A nanobody against a DUF6894 family protein

A tyrosine sits in a loop of the target, a DUF6894 family protein from Alphaproteobacteria, at a site it shares with several aspartates and a patch of nonpolar side chains. A nanobody was varied against this site, each variant being made from the running best and compared with it. All structures and outcomes described here are unverified predictions from a model, not measurements.

Target sequence: MPRFFMHLVDGVDRILDPEGVEMPREAVEGYALRCARDCIAGDVRRGDIDFSYRIEVRDEADRLVHRLEFKDAVTIMTAPRVRPGTASSRSG

Starting nanobody sequence: EVQLVESGGGLVQAGESLRLSCAASGSISSISQAGWYRQPPGKQREGVAAIRSSGFISYAESVKGRFAISKANAKNTVYLQMNSLRPEDTAVYYCKVKVRGVYYWGQGTQVTVSS

Residues are numbered sequentially along each chain, not by an antibody scheme. At the start, the nanobody's Q33, R52 and K98 surrounded that tyrosine, the target's Y53. Its F56 lay against the target's M6, L8 and C39, while its R52, K96 and K98 formed salt bridges with target aspartates.

The first variant was I51L, in the nanobody's CDR2, where the isoleucine only grazed the target's I15. After I51L, the predicted affinity was lower. The variant could not be placed reliably on the target. So slight a contact does not explain the loss, though the isoleucine's shape may help support the loop.

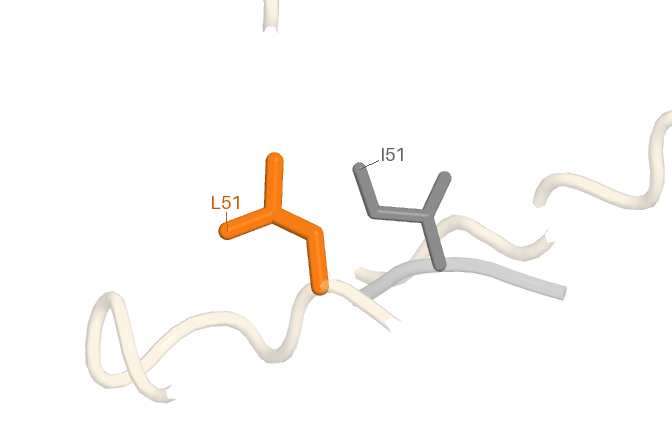
The I51L swap, with the old side chain gray and the new one orange; target residues are blue in close-ups, but none is near enough to appear here. Each close-up shows one of several predicted models, with close polar atoms joined by dashes; a bond that most other predictions lack is treated as absent in the text.

I57L made the same swap farther along CDR2, at a residue that brushed the target's I15, L16 and P18. Following I57L, the target was predicted to be bound better than by the running best. Leucine brushed the same residues, and the nanobody's R52 lost its contact with the target's I15, so the contacts offer no reason for the gain. I57L was carried forward.

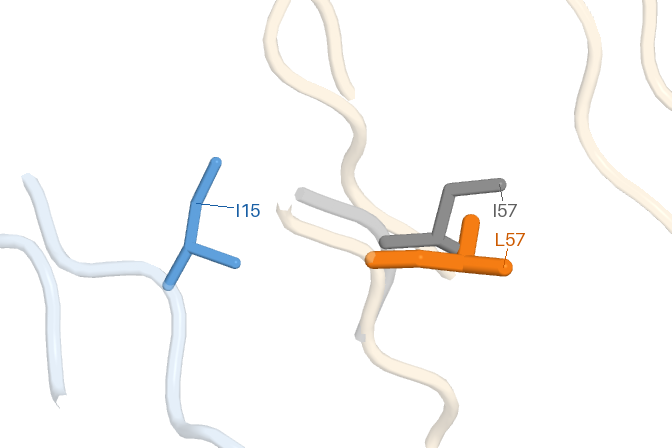
The I57L swap beside the target's I15.

R52F/L57I restored that isoleucine and replaced a CDR2 arginine. The arginine lay against the target's L8 and Y53 and formed a salt bridge with its D43, despite the like charge of its R46 nearby. In this variant, the modelled interaction was greatly weakened. No dependable binding geometry emerged. Phenylalanine cannot form a salt bridge, which is a plausible cause, but the swaps were made together.

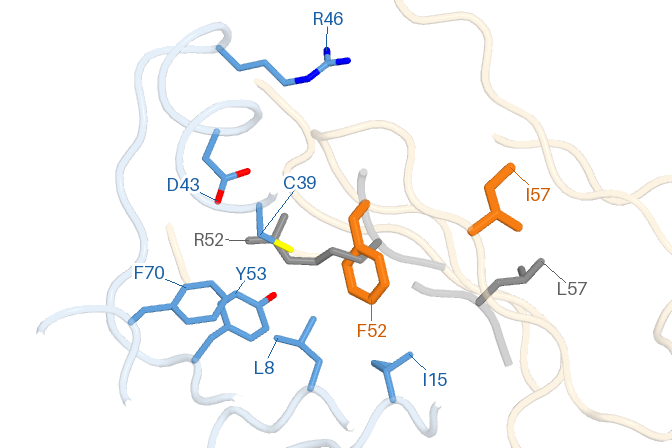
R52F/L57I with the target's L8, D43, R46 and Y53 among the residues drawn.

S53G/V99S changed a CDR2 serine that hydrogen-bonded to the target's R46 and a CDR3 valine with no lasting target contact. After these swaps, the computed affinity was higher. Neither new residue touched the target consistently, so the serine's hydrogen bond appeared dispensable. Glycine may have eased the turn in CDR2, but the gain cannot be assigned to either swap. Both entered the running best.

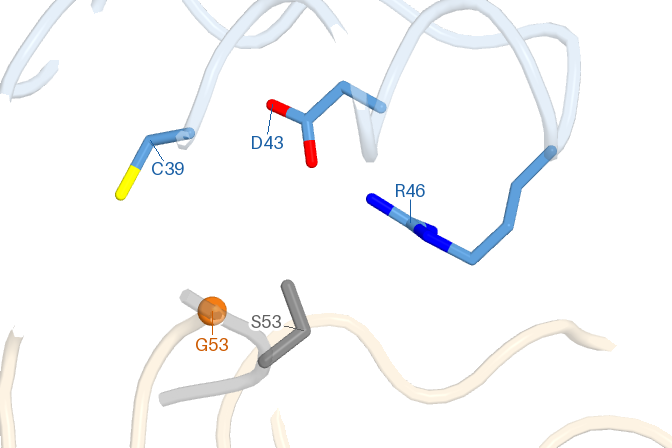
The S53G swap near the target's C39, D43 and R46.

S58N replaced a CDR2 serine that hydrogen-bonded to the backbone of the target's L16. Following S58N, the target was expected to be bound far worse than by the running best. The variant had no trustworthy placement. Asparagine can also form hydrogen bonds, but a backbone partner has little freedom to adjust, and the longer side chain probably did not fit.

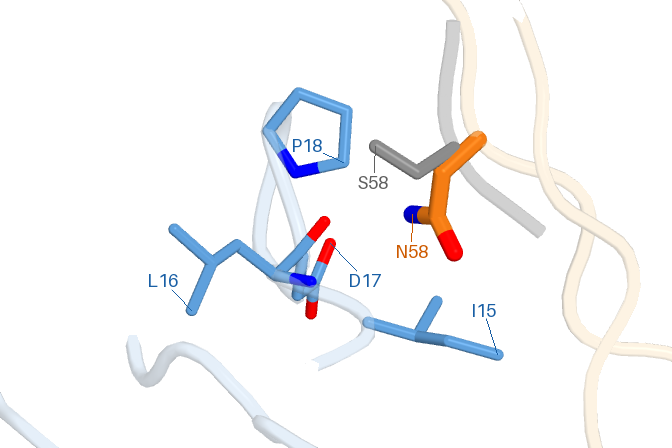
S58N laid onto the earlier design's pose, beside the target's I15, L16, D17 and P18.

S54N made the same swap at a CDR2 serine that, in the running best, had no persistent target contact. In the S54N variant, the predicted interaction was much weaker. Asparagine reached the target's D38 and C39, but the nanobody's R52 lost its hydrogen bond to the target's Y53, and its F56 lost touch with the target's L8 and I15. The added bulk seems to have dislodged more valuable neighbours.

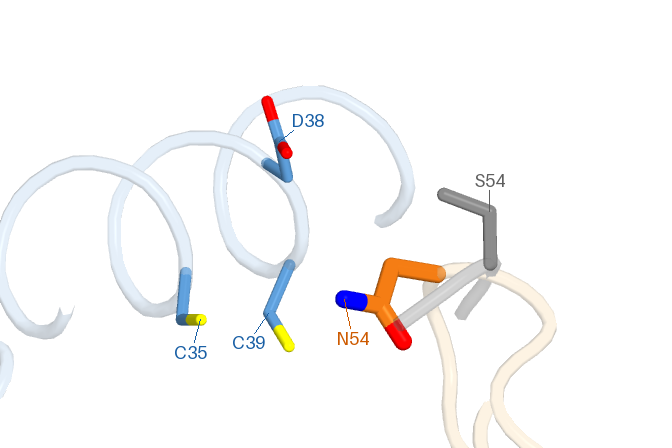
The S54N swap near the target's C35, D38 and C39.

Q33P, in CDR1, replaced a glutamine that rested against the target's I15 and Y53 and hydrogen-bonded to the latter. After Q33P, the modelled affinity was far lower. Proline touched the target's L8, I15 and Y53, but the nanobody shifted. New hydrogen bonds formed elsewhere, while its Y37 lost the bond to the target's D13 and its R52 lost the salt bridge to D43. Proline lacks the glutamine's amide and constrains the backbone, and either could have upset the fit.

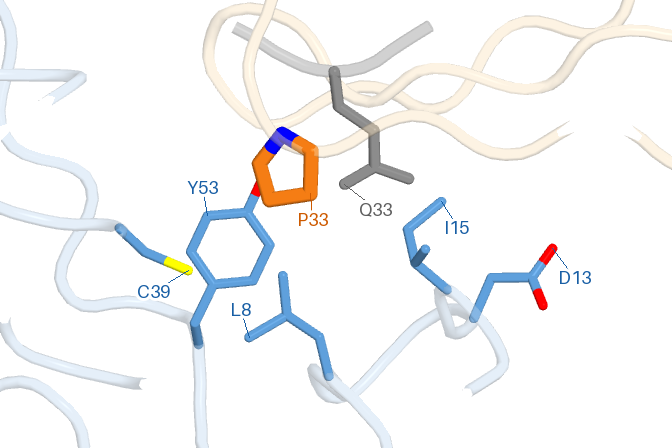
The Q33P swap with the target's L8, D13, I15, C39 and Y53.

L57I was then tried alone, at a leucine that lightly touched the target's I15 and P18. Following L57I, the target was predicted to be bound about as well as by the running best. Isoleucine made the same faint contacts. Leucine stayed, but its earlier advantage was not evident alongside S53G/V99S, which suggests no firm preference between the two.

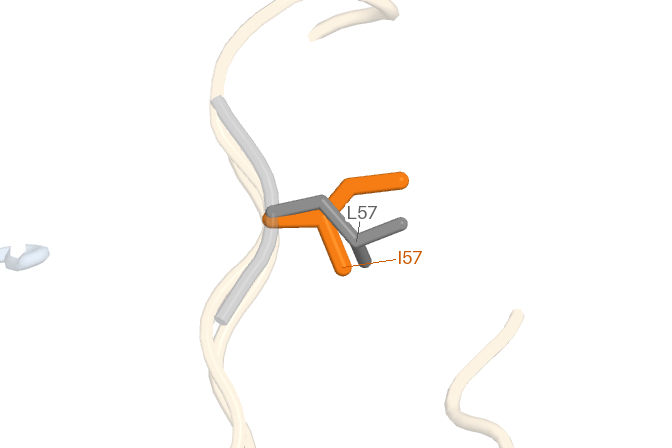
The L57I swap, with no target residue near enough to be drawn.

G55I added a side chain at a CDR2 glycine that made no regular contact with the target. In the G55I variant, the computed interaction was essentially preserved. Isoleucine met C35 and D38 on a target helix, and the nanobody's S54 gained a hydrogen bond to that D38. There was apparently room here, but the new contacts brought no clear benefit, and glycine was retained.

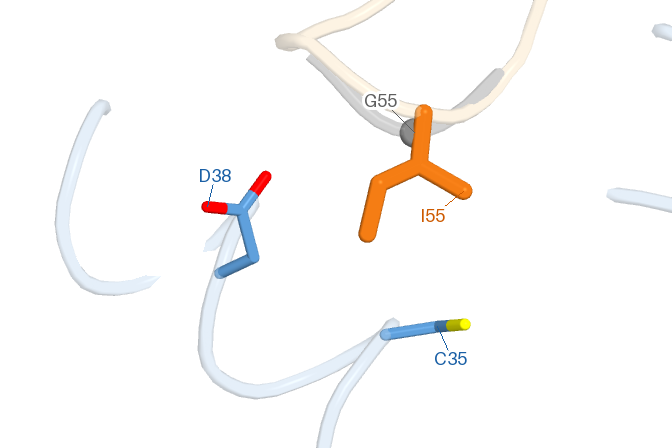
The G55I swap beside the target's C35 and D38.

G53I/F56Y changed two CDR2 residues. The glycine had no stable contact, whereas the phenylalanine nestled among the target's M6, L8, I15, C35, C39 and I55. After G53I/F56Y, the expected affinity was much lower. The new isoleucine leaned on the target's R46. The tyrosine hydrogen-bonded to the backbone of the target's M6 but no longer touched its C35 or I55. A hydroxyl may have displaced the ring in this greasy pocket, or isoleucine may have strained the turn; the pair cannot tell us which.

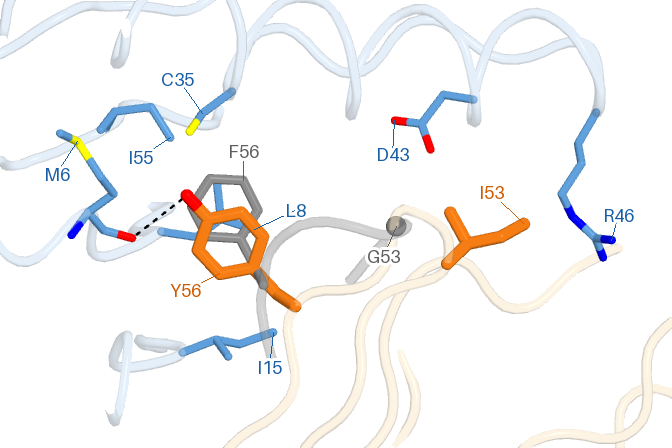
G53I/F56Y with the target's M6, L8, I15, C35, D43, R46 and I55.

R52V/K98R changed both basic residues that lay against the target's Y53 and hydrogen-bonded to it. The arginine also touched the target's L8 and paired with D43, while the CDR3 lysine paired with the target's D10 and D50 and hydrogen-bonded to its S52. Following these swaps, the target was predicted to be bound far worse than by the running best. No credible complex was found. Valine gives up charge and reach, and arginine may be too bulky for the lysine's place, so either could be responsible.

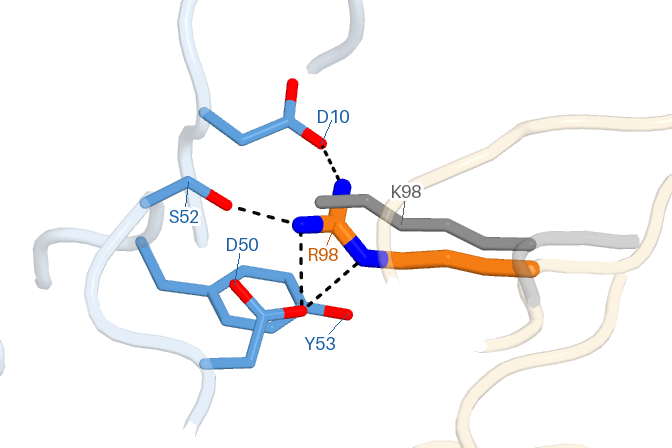
The K98R swap among the target's D10, D50, S52 and Y53.

F56Q/S58A replaced the phenylalanine in the target's nonpolar pocket and the serine bonded to the backbone of the target's L16. In this variant, the modelled interaction was severely weakened. Its position on the target was uncertain. Glutamine is a polar group poorly suited to that pocket, and alanine has no hydroxyl, so both swaps may have contributed.

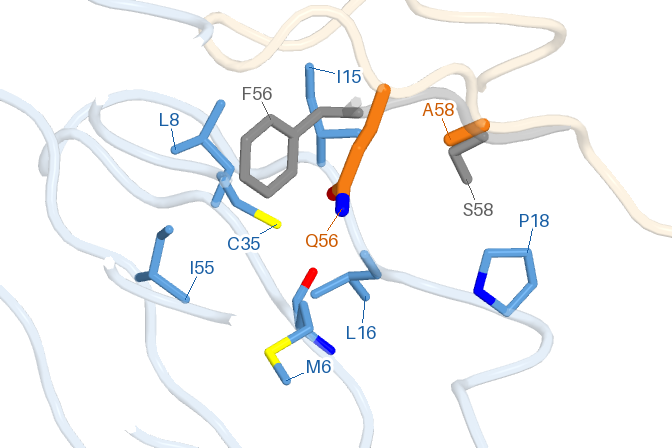
F56Q/S58A laid onto the earlier design's pose, with the target's M6, L8, I15, L16 and C35 among the residues drawn.

F56L changed only the pocket residue, whose ring spanned the target's strand residues M6, L8 and I55, its loop residue I15, and its helical C35 and C39. After F56L, the predicted affinity was far lower. The variant found no convincing position. Leucine is also nonpolar, so the pocket probably needs the size and flat shape of the ring as well.

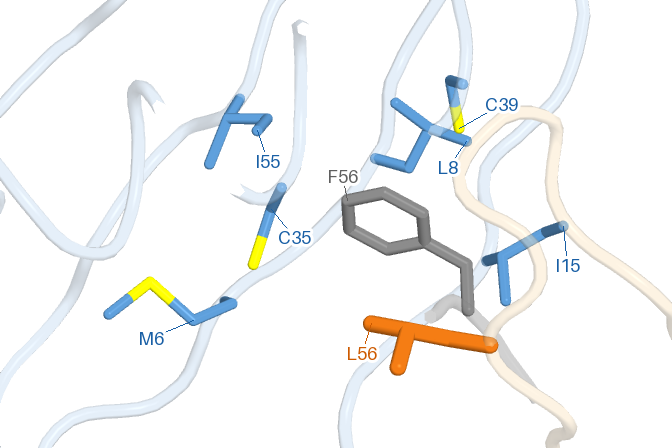
F56L laid onto the earlier design's pose, among the target's M6, L8, I15, C35, C39 and I55.

G55F put an aromatic ring at the CDR2 glycine, which still had no regular target contact. Following G55F, the target was computed to be bound better than by the running best. The ring lay along the target's helix, against Y31, R34, C35 and D38. The nanobody's S54 hydrogen-bonded to the target's D38 through both side chain and backbone, and its R52 gained contact with C39. Reaching the target's Y31 and R34, which isoleucine had not, probably made the difference. G55F was carried forward.

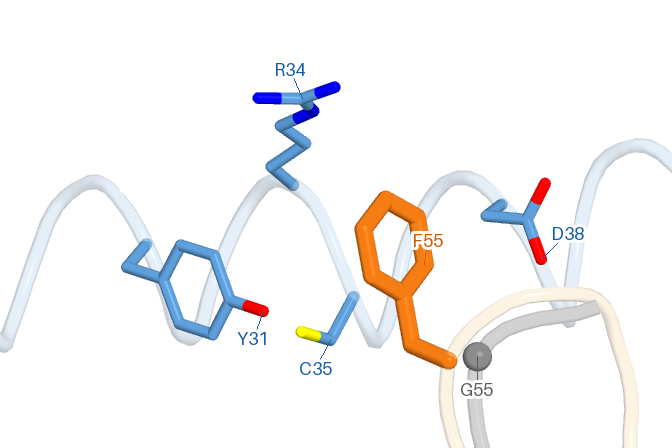
The G55F swap against the target's Y31, R34, C35 and D38.

F55M exchanged that ring, with its contacts along the helix, for a flexible nonpolar chain. In the F55M variant, the predicted interaction was weakened. Methionine kept the target's Y31, C35 and D38 but missed R34, and the nanobody's F56 lost contact with the target's I15. A broad, rigid ring seems to cover this surface better.

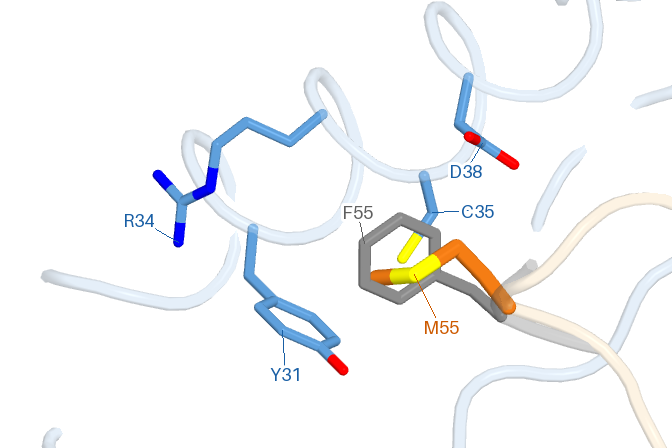
The F55M swap beside the target's Y31, R34, C35 and D38.

Y103H, in CDR3, replaced a tyrosine that hydrogen-bonded to the target's D10 and rested against its D10 and V12. After Y103H, the modelled affinity was about the same. Histidine kept the hydrogen bond and touched the target's V12 and D13, although the nanobody's F56 lost contact with I15. Either polar ring appears able to serve here, and tyrosine was kept.

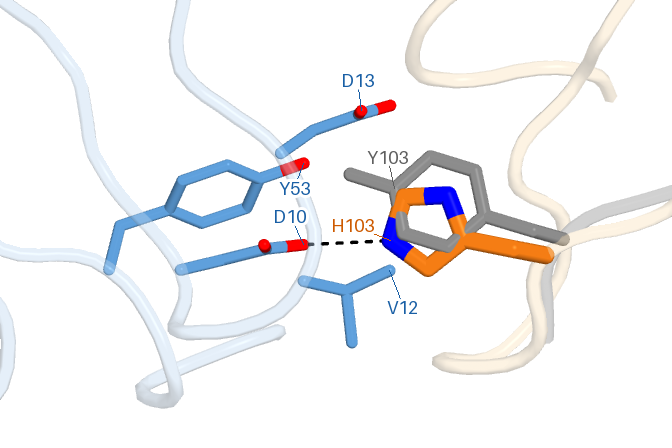
The Y103H swap with the target's D10, V12, D13 and Y53.

F55E placed a carboxylate where the phenylalanine covered the target's Y31, R34, C35 and D38. Following F55E, the target was expected to be bound far worse than by the running best. Glutamate touched only the target's D38 and formed no salt bridge with R34. Repulsion from that aspartate probably compounded the loss of the ring.

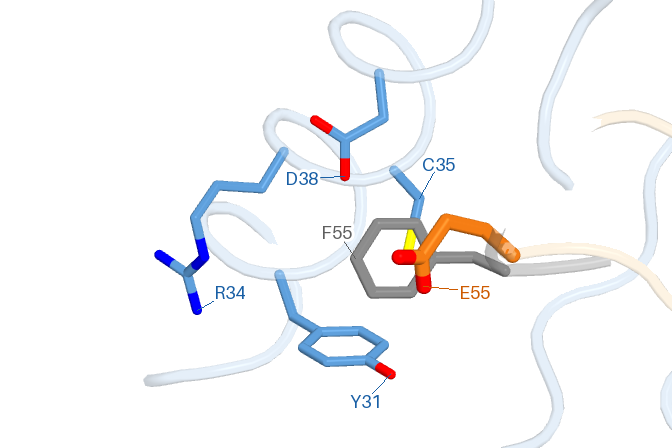
The F55E swap near the target's Y31, R34, C35 and D38.

The best design overall carried S53G/G55F/I57L/V99S. It was predicted to bind far better than the starting nanobody, and its interface was modelled with confidence.

Final nanobody sequence: EVQLVESGGGLVQAGESLRLSCAASGSISSISQAGWYRQPPGKQREGVAAIRGSFFLSYAESVKGRFAISKANAKNTVYLQMNSLRPEDTAVYYCKVKSRGVYYWGQGTQVTVSS

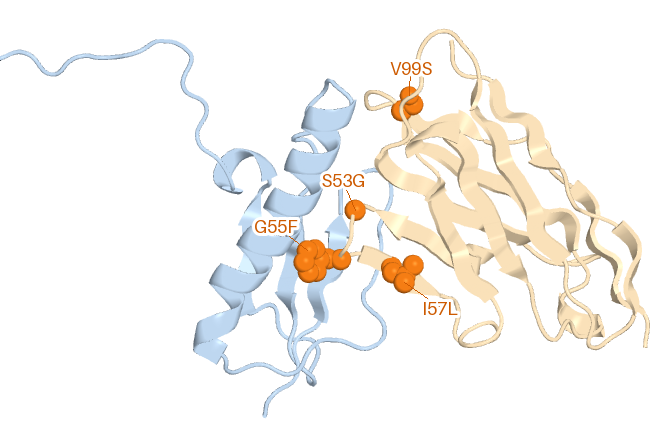
The whole final complex, with the target pale blue, the nanobody pale orange and the side chains that differ from the start as orange spheres.

Against this target, the predictions favor two adjacent phenylalanines in the binder's CDR2. F56 fills the pocket formed by the target's M6, L8, I15, C35, C39 and I55, and F55 covers the helix around the target's Y31 and R34. Beside them, they favor small serines at binder positions 54 and 58, bonding to the target's D38 and the backbone of its L16.

They also favor keeping the polar network, in which the binder's Q33, R52 and K98 hydrogen-bond to the target's Y53. The binder's R52 pairs with the target's D43 and its K98 with D10 and D50, although these two were only changed alongside other swaps. The binder's K96 and Y37 engage the target's D13 and were never varied. There is more latitude at binder position 57, which accepted leucine or isoleucine, and at 103, which accepted tyrosine or histidine.

On the binder, the predictions argue against an acid facing the target's D38, leucine at 51 or 56, asparagine in place of either serine, and proline at 33. New contacts were not enough in themselves: the design was favored when a side chain covered more of the target while leaving the existing pocket contacts and salt bridges intact.